Scientist: How does the starting nanobody sit on its target, small ribosomal subunit protein bS6?

Target: MPLYEHVYLARQDITNQQVESITKSIEDTVKDEGGSIDRIEYWGLRQLAYKIKKNRKAHYTMMNINASSETLKKVERQISLNENILRHISIKVDKFEDGPSLMMNSRSTESSE

Starting binder: QVQLAETGGGLVQPGGARTLSCAASESIFRFLIMGWYRQAPGKPRELVAEIDVFDGTNYGDSLKGRFTISRDNAANTVNLQMNNLAPEDTALYYCNARRFRRGSNDAYWGQGTQVTVSS

Structure prediction before any mutation:
């Protein structure tokens, strides 16, 4: 079954709890379709080079998704219908990395506490 | 193999400006992060600026807001605009590109381009 590193950006003006709810909804869709989630990383509220839909910052969340390409298309459709999600990307990978990604060491937000 | 080509280095007077460009042998959108590092003689390599696939940016602490990283989609380059250059900015500037980490080294480096600011 394919492996994807999926990243989505959420509006700056929602709470971390709302981001967690979006992530849970995506996780549920993947699991309901027979896939699995290997890792979830919240990369924080990060500065953008230019505005996306009037946002100067965005909440970044990474999900390691093990799912069919059909399941990923359903997730991407769910994302496209969510007005709190600004952007997303999915990159097919050969294996998931153990331990935290490089972005977890970048402290671009004040959300550490 | 991915190749990164830096252009725009050279000699510049203090207070001057310069734009560095990094071209990639494939679409720049296939990298999670692209950016610029520099190494001056006798100093460790340091981050100058980086931009991710969503245009999120990160700048090195010592740059005092004088540098700006951007993408040029038409040229397929990542550019570093450097303003108000000072002798301490003299360094070899490297382009760097990284995919998502996959348990192997997916980081690529250019050959570097020298920027020299006369004292």
């Amino acid at each position: 079954m394919p492996l994807y590193e999926h990243v989505y950006l959420a509006r700056q003006d929602i709470t971390n709890q709302q981001v967690e709810s979006i992530t849970k909804s995506i996780e549920d869709t993947v699991k309901d379709e027979g896939g699995s989630i290997d890792r979830i990383e919240y990369w924080g509220l990060r500065q953008l080079a230019y505005k996306i839909k009037k946002n100067r910052k965005a909440h970044y969340t990474m999900m390691n998704i093990n799912a069919s390409s059909e399941t990923l298309k359903k997730v991407e459709r769910q994302i496209s219908l969510n007005e709190n999600i600004l952007r997303h990307i999915s990159i097919k990978v050969d294996k998931f990395e153990d331990g935290p990604s490089l972005m977890m060491n970048s402290r671009s937000t004040e959300s550490s506490e | 193999q991915v190749q990164l080509a830096e252009t725009g280095g050279g000699l510049v007077q203090p207070g001057g400006a310069r734009t560095l460009s990094c071209a990639a042998s494939e679409s720049i959108f296939r990298f999670l992060i692209m950016g610029w590092y520099r190494q001056a003689p006798g100093k460790p390599r340091e981050l100058v600026a980086e931009i991710d696939v969503f245009d999120g940016t990160n700048y090195g602490d010592s740059l005092k807001g004088r540098f700006t990283i951007s993408r040029d989609n038409a040229a397929n380059t990542v550019n570093l605009q450097m303003n108000n250059l000072a002798p301490e900015d003299t360094a070899l500037y490297y382009c760097n590109a990284r995919r998502f980490r996959r348990g192997s080294n997916d980081a690529y480096w250019g050959q570097g381009t020298q920027v020299t600011v006369s004292s």

Colleague: Every structure and outcome here is computed, not measured. Numbering runs sequentially along each chain. In the binder's CDR2 loop, F54 nestles among target V7, L9, Y60, R87, H88 and I89, while its neighbours supply hydrogen bonds. In CDR3, F100 rests against target E5, V7 and I91, and R101 against target E97. CDR1 meets target W43 and M103.

Scientist: What does G56W do? That glycine's backbone hydrogen-bonds to target Y60.

Colleague: It scores below the start, which remains the reference, our best design so far. No reliable pose emerges, so the cause is unclear.

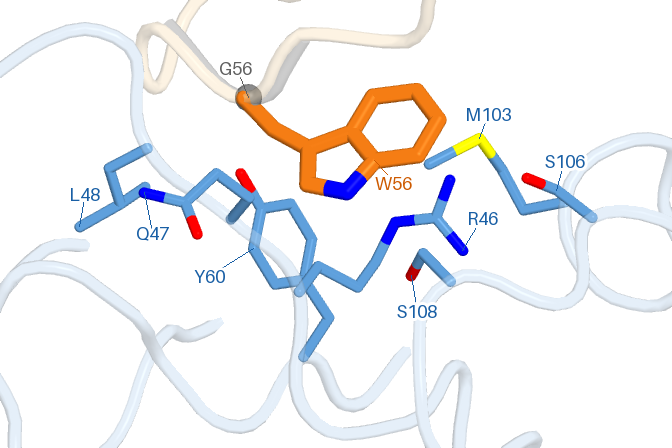
G56W near target R46, Y60 and M103, with the old side chain gray, the new orange and target residues blue. Only one of the repeated predictions is pictured each time, with dashes for its possible hydrogen bonds; some don't hold up in repeat predictions, and the text doesn't count them.

Scientist: And F31I, at a CDR1 position without steady target contact?

Colleague: That scores above the start and becomes the reference. I31 has no steady contact either, but the pose shifts. Binder F100 trades target I91 for W43 and M103, binder R101 gains target E5, and binder I33 leaves M103. The benefit seems indirect.

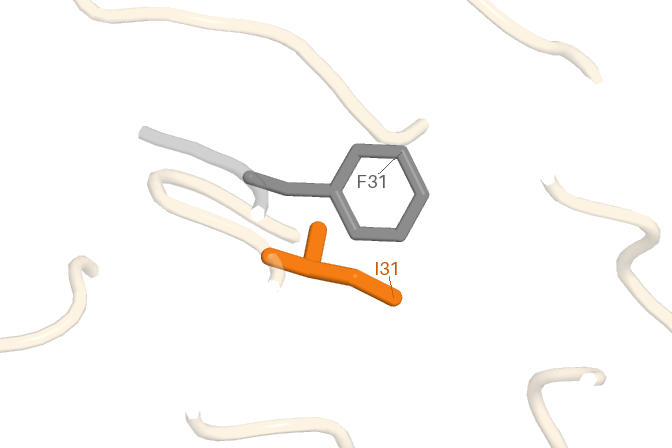
F31I in the binder.

Scientist: What about F54W, enlarging the ring beside target V7, L9 and Y60?

Colleague: It scores far below the reference, with no dependable pose. Tryptophan may be too bulky for this largely hydrophobic patch.

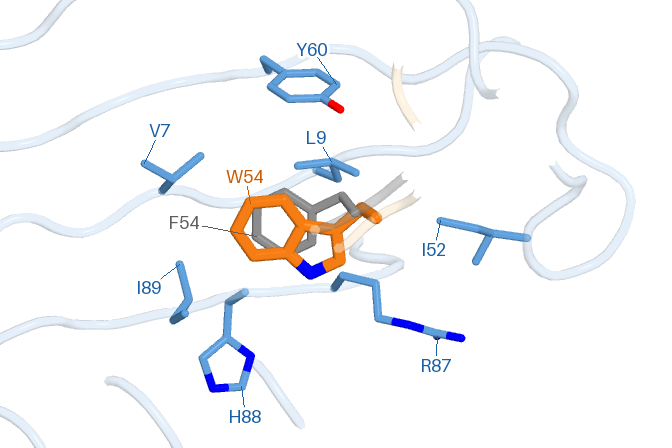
F54W with target V7, L9, Y60 and I89.

Scientist: Binder G103, in CDR3, only grazes target E97. How does G103P fare?

Colleague: It scores about level and isn't kept. Proline also grazes E97, and binder I31 gains target I91. The loop apparently tolerates stiffening here.

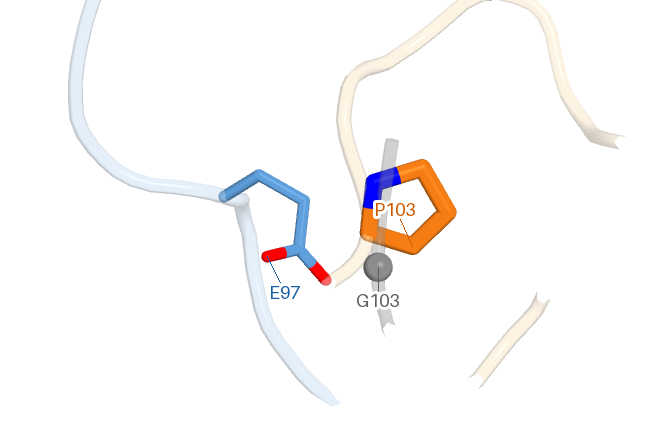
G103P beside target E97.

Scientist: T57W? This CDR2 threonine pairs its backbone with that of target Q47 and leans on A49.

Colleague: The replacement scores far below the reference and cannot be placed with confidence. A large ring may disturb the close approach of the backbones.

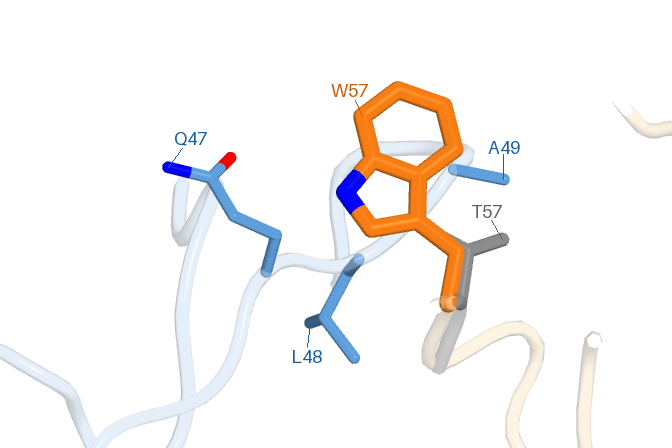
T57W with target Q47, L48 and A49.

Scientist: Binder D55 has a backbone hydrogen bond to target A49 and touches Y50. What happens with D55G?

Colleague: It scores above the reference and is carried forward. Glycine keeps the bond but gives up Y50, while binder I31 gains target I91 and binder F100 gains target Y60. A more flexible turn may let the other loops settle.

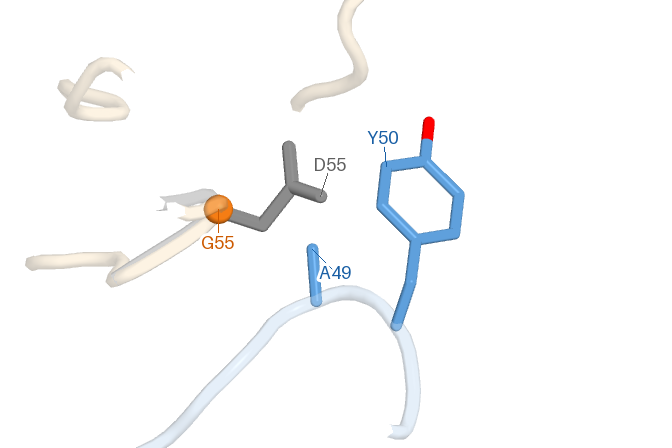
D55G beside target A49 and Y50.

Scientist: How about I51L/F54L/R102I? Binder I51 brushes target A49 and Y50, F54 fills its hydrophobic patch, and R102 lies against target L102.

Colleague: Together they score below the reference. L51 brushes only A49, and I102 retains L102. L54 stays in the patch and adds a backbone hydrogen bond to target R87, but loses Y60. Binder L32 takes over target I91 from I31. Losing the aromatic contact could matter, though this round doesn't isolate it.

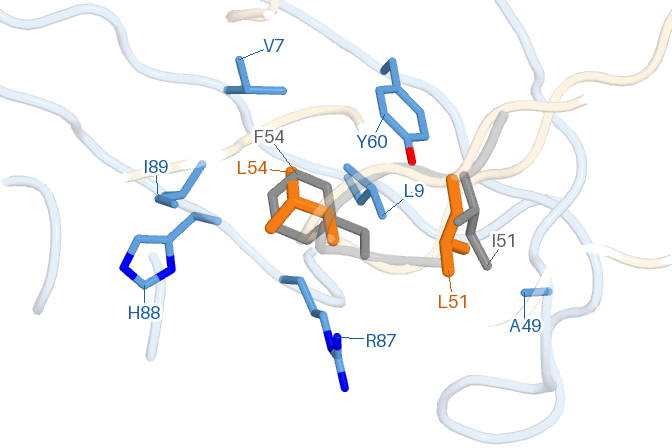
F54L/I51L with target L9, A49, Y60 and R87.

Scientist: And R102Q alone, changing that CDR3 arginine against target L102?

Colleague: It scores above the reference and takes its place. Glutamine only skims L102, and binder I31 loses target I91. These contacts don't explain the gain.

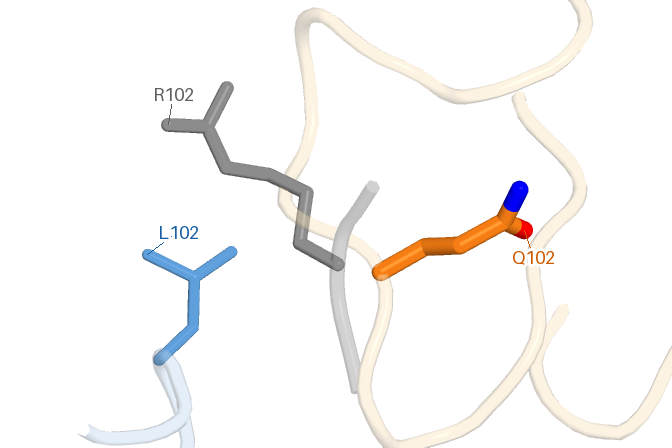
R102Q beside target L102.

Scientist: What of D52N/F54Y/S104K? Binder D52 hydrogen-bonds to target Y60, F54 sits against the same tyrosine, and S104 grazes target L102.

Colleague: This round scores far below the reference, without a trustworthy pose. The added hydroxyl or an altered bond to Y60 might be responsible, but the replacements can't be separated.

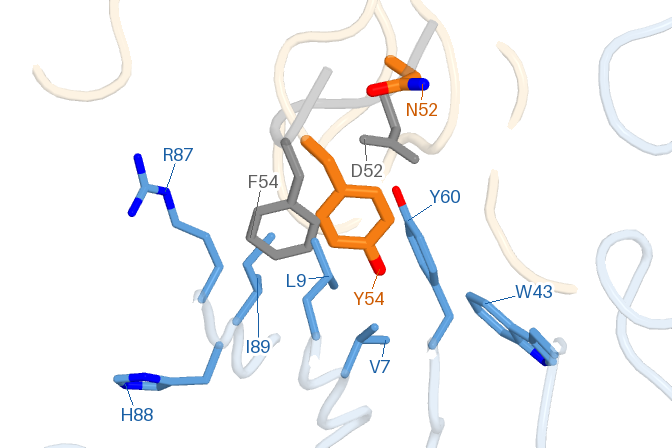
F54Y/D52N with target L9, W43, Y60 and I89.

Scientist: Suppose F54Q puts an amide where the ring meets target L9, Y60 and I89.

Colleague: It scores far below the reference, and its placement is uncertain. Polar glutamine is probably a poor match for those nonpolar surfaces.

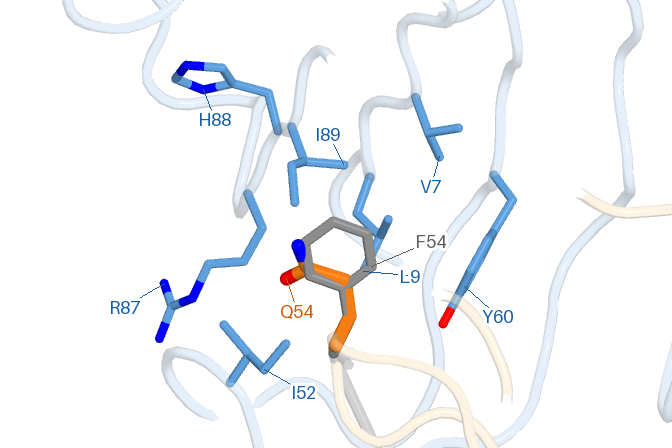
F54Q among target V7, L9, Y60 and I89.

Scientist: What does binder R101 touch by now, and how does R101E do?

Colleague: The arginine lies against target E5, M62 and E97, forms a salt bridge with E41, and hydrogen-bonds to S101 and the backbones of E97 and G99, though positive R39 is nearby. R101E scores far below the reference. The binder adopts a different pose, with glutamate salt-bridging target R46. The acidic site probably repels it.

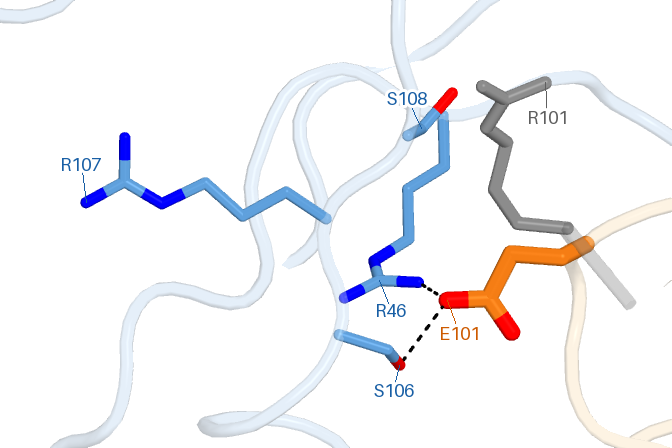
R101E with target R46, S106, R107 and S108.

Scientist: And F54R, replacing the ring against target L9, Y60 and R87?

Colleague: Far below the reference is where it scores, with no convincing pose. Burying a positive charge near R87 is likely costly.

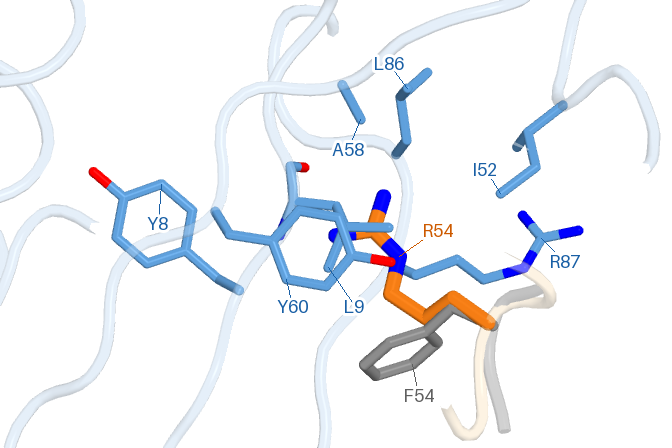
F54R with target L9, I52, Y60 and R87.

Scientist: R101G removes the side chain that bridges to target E41. What follows?

Colleague: It scores far below the reference. The pose shifts, and glycine merely brushes target E5. Since removal and charge reversal both hurt, arginine's own network appears important.

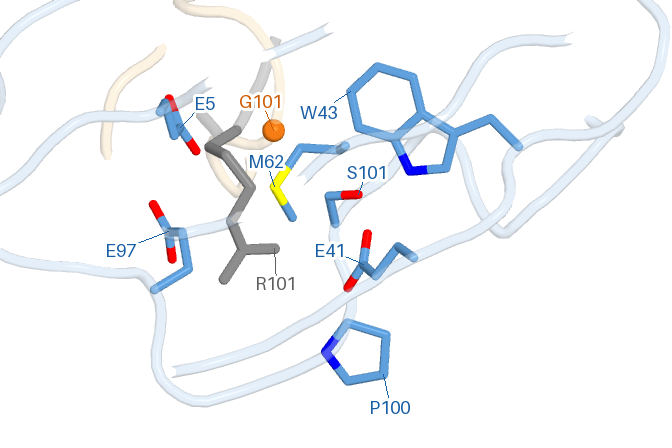
R101G with target E5, E41, M62 and E97.

Scientist: What about R30G/Q102R/S104E? Binder R30, in CDR1, hydrogen-bonds to the backbone of target K92, while Q102 and S104 skim target L102.

Colleague: The combination scores below the reference. G30 loses that bond and just grazes target I91, and E104 has no steady partner. Binder R102 rests on L102 again, and R101 adds packing against target S101. Undoing R102Q may contribute, as may the lost bond.

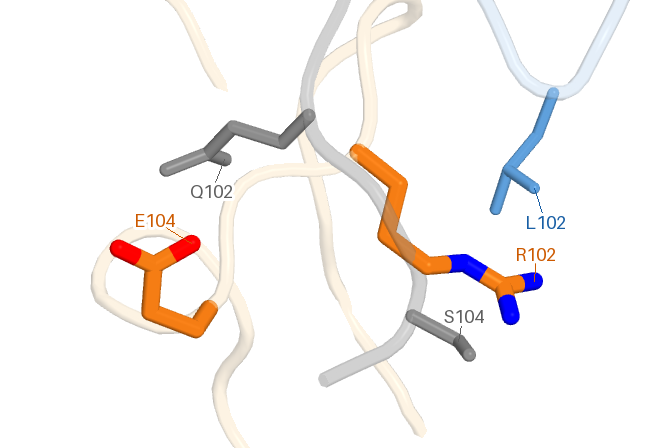
Q102R/S104E near target L102.

Scientist: And L32Y/G56W/D106G? Binder L32 now touches target I91, G56 hydrogen-bonds to target Y60, and D106 in CDR3 sits near the like-charged target E97.

Colleague: This scores above the reference and is adopted. W56 lies against target R46 and M103, while Y32 and G106 have no steady contacts. Binder I31 gains target I89 and I91, and binder R99 gains V93. Binder T57 loses its bond to Q47, and F100 loses M103. New packing and reduced repulsion may both help, but neither is isolated. G56W alone scored below the start, so its effect may depend on context.

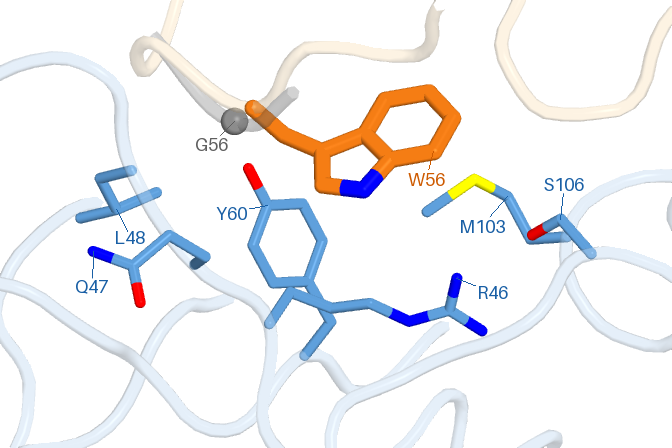
G56W with target R46, Q47, Y60 and M103.

Scientist: What does G55F do at the glycine bonded to target A49's backbone?

Colleague: It scores below the reference. Phenylalanine keeps the bond and adds packing with target A49, Y50 and I52, and binder F54 regains target V7. Glycine outscores both aspartate and phenylalanine, suggesting that backbone freedom matters more here than extra contact.

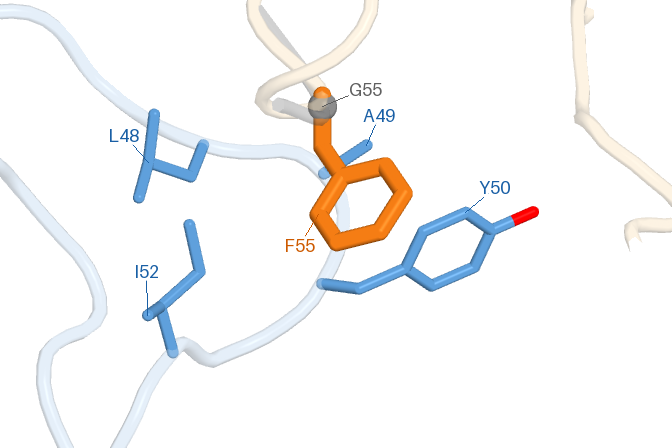
G55F with target A49, Y50 and I52.

Scientist: Which design is best overall?

Colleague: The one carrying F31I/L32Y/D55G/G56W/R102Q/D106G. It scores far above the start and has a confidently predicted interface.

Final binder: QVQLAETGGGLVQPGGARTLSCAASESIFRIYIMGWYRQAPGKPRELVAEIDVFGWTNYGDSLKGRFTISRDNAANTVNLQMNNLAPEDTALYYCNARRFRQGSNGAYWGQGTQVTVSS

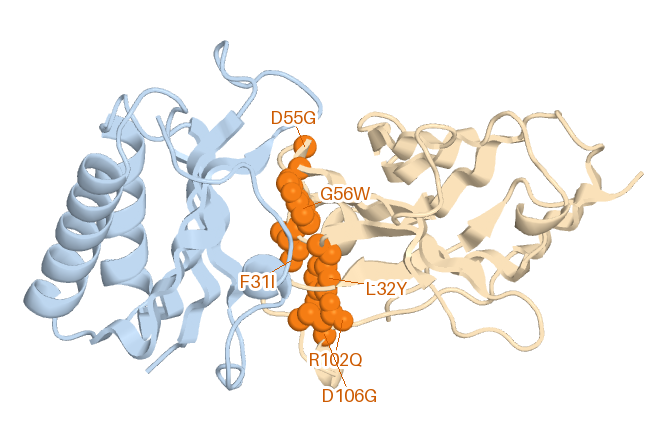
The final complex, with the target pale blue, the binder pale orange and side chains that differ from the start as orange spheres.

Scientist: So what does this target want from a binder?

Colleague: The predictions favor two binder anchors: phenylalanine at 54, against target L9, Y60 and I89, and arginine at 101, reaching target E41 and the backbone of E97 and G99. They also favor glycine at 55, paired with target A49, and, for less clear reasons, isoleucine at 31 and glutamine at 102.

In the final model, binder D52 hydrogen-bonds to target Y60, binder R99 forms salt bridges with target E5 and E97, and binder F100 covers target V7, W43 and Y60. Binder W56 adds packing, but is supported only in combination.

The predictions disfavor larger, polar or charged replacements at 54, removing or reversing the charge at 101, and bulky rings at 55 or 57. More contact alone does not guarantee better predicted binding.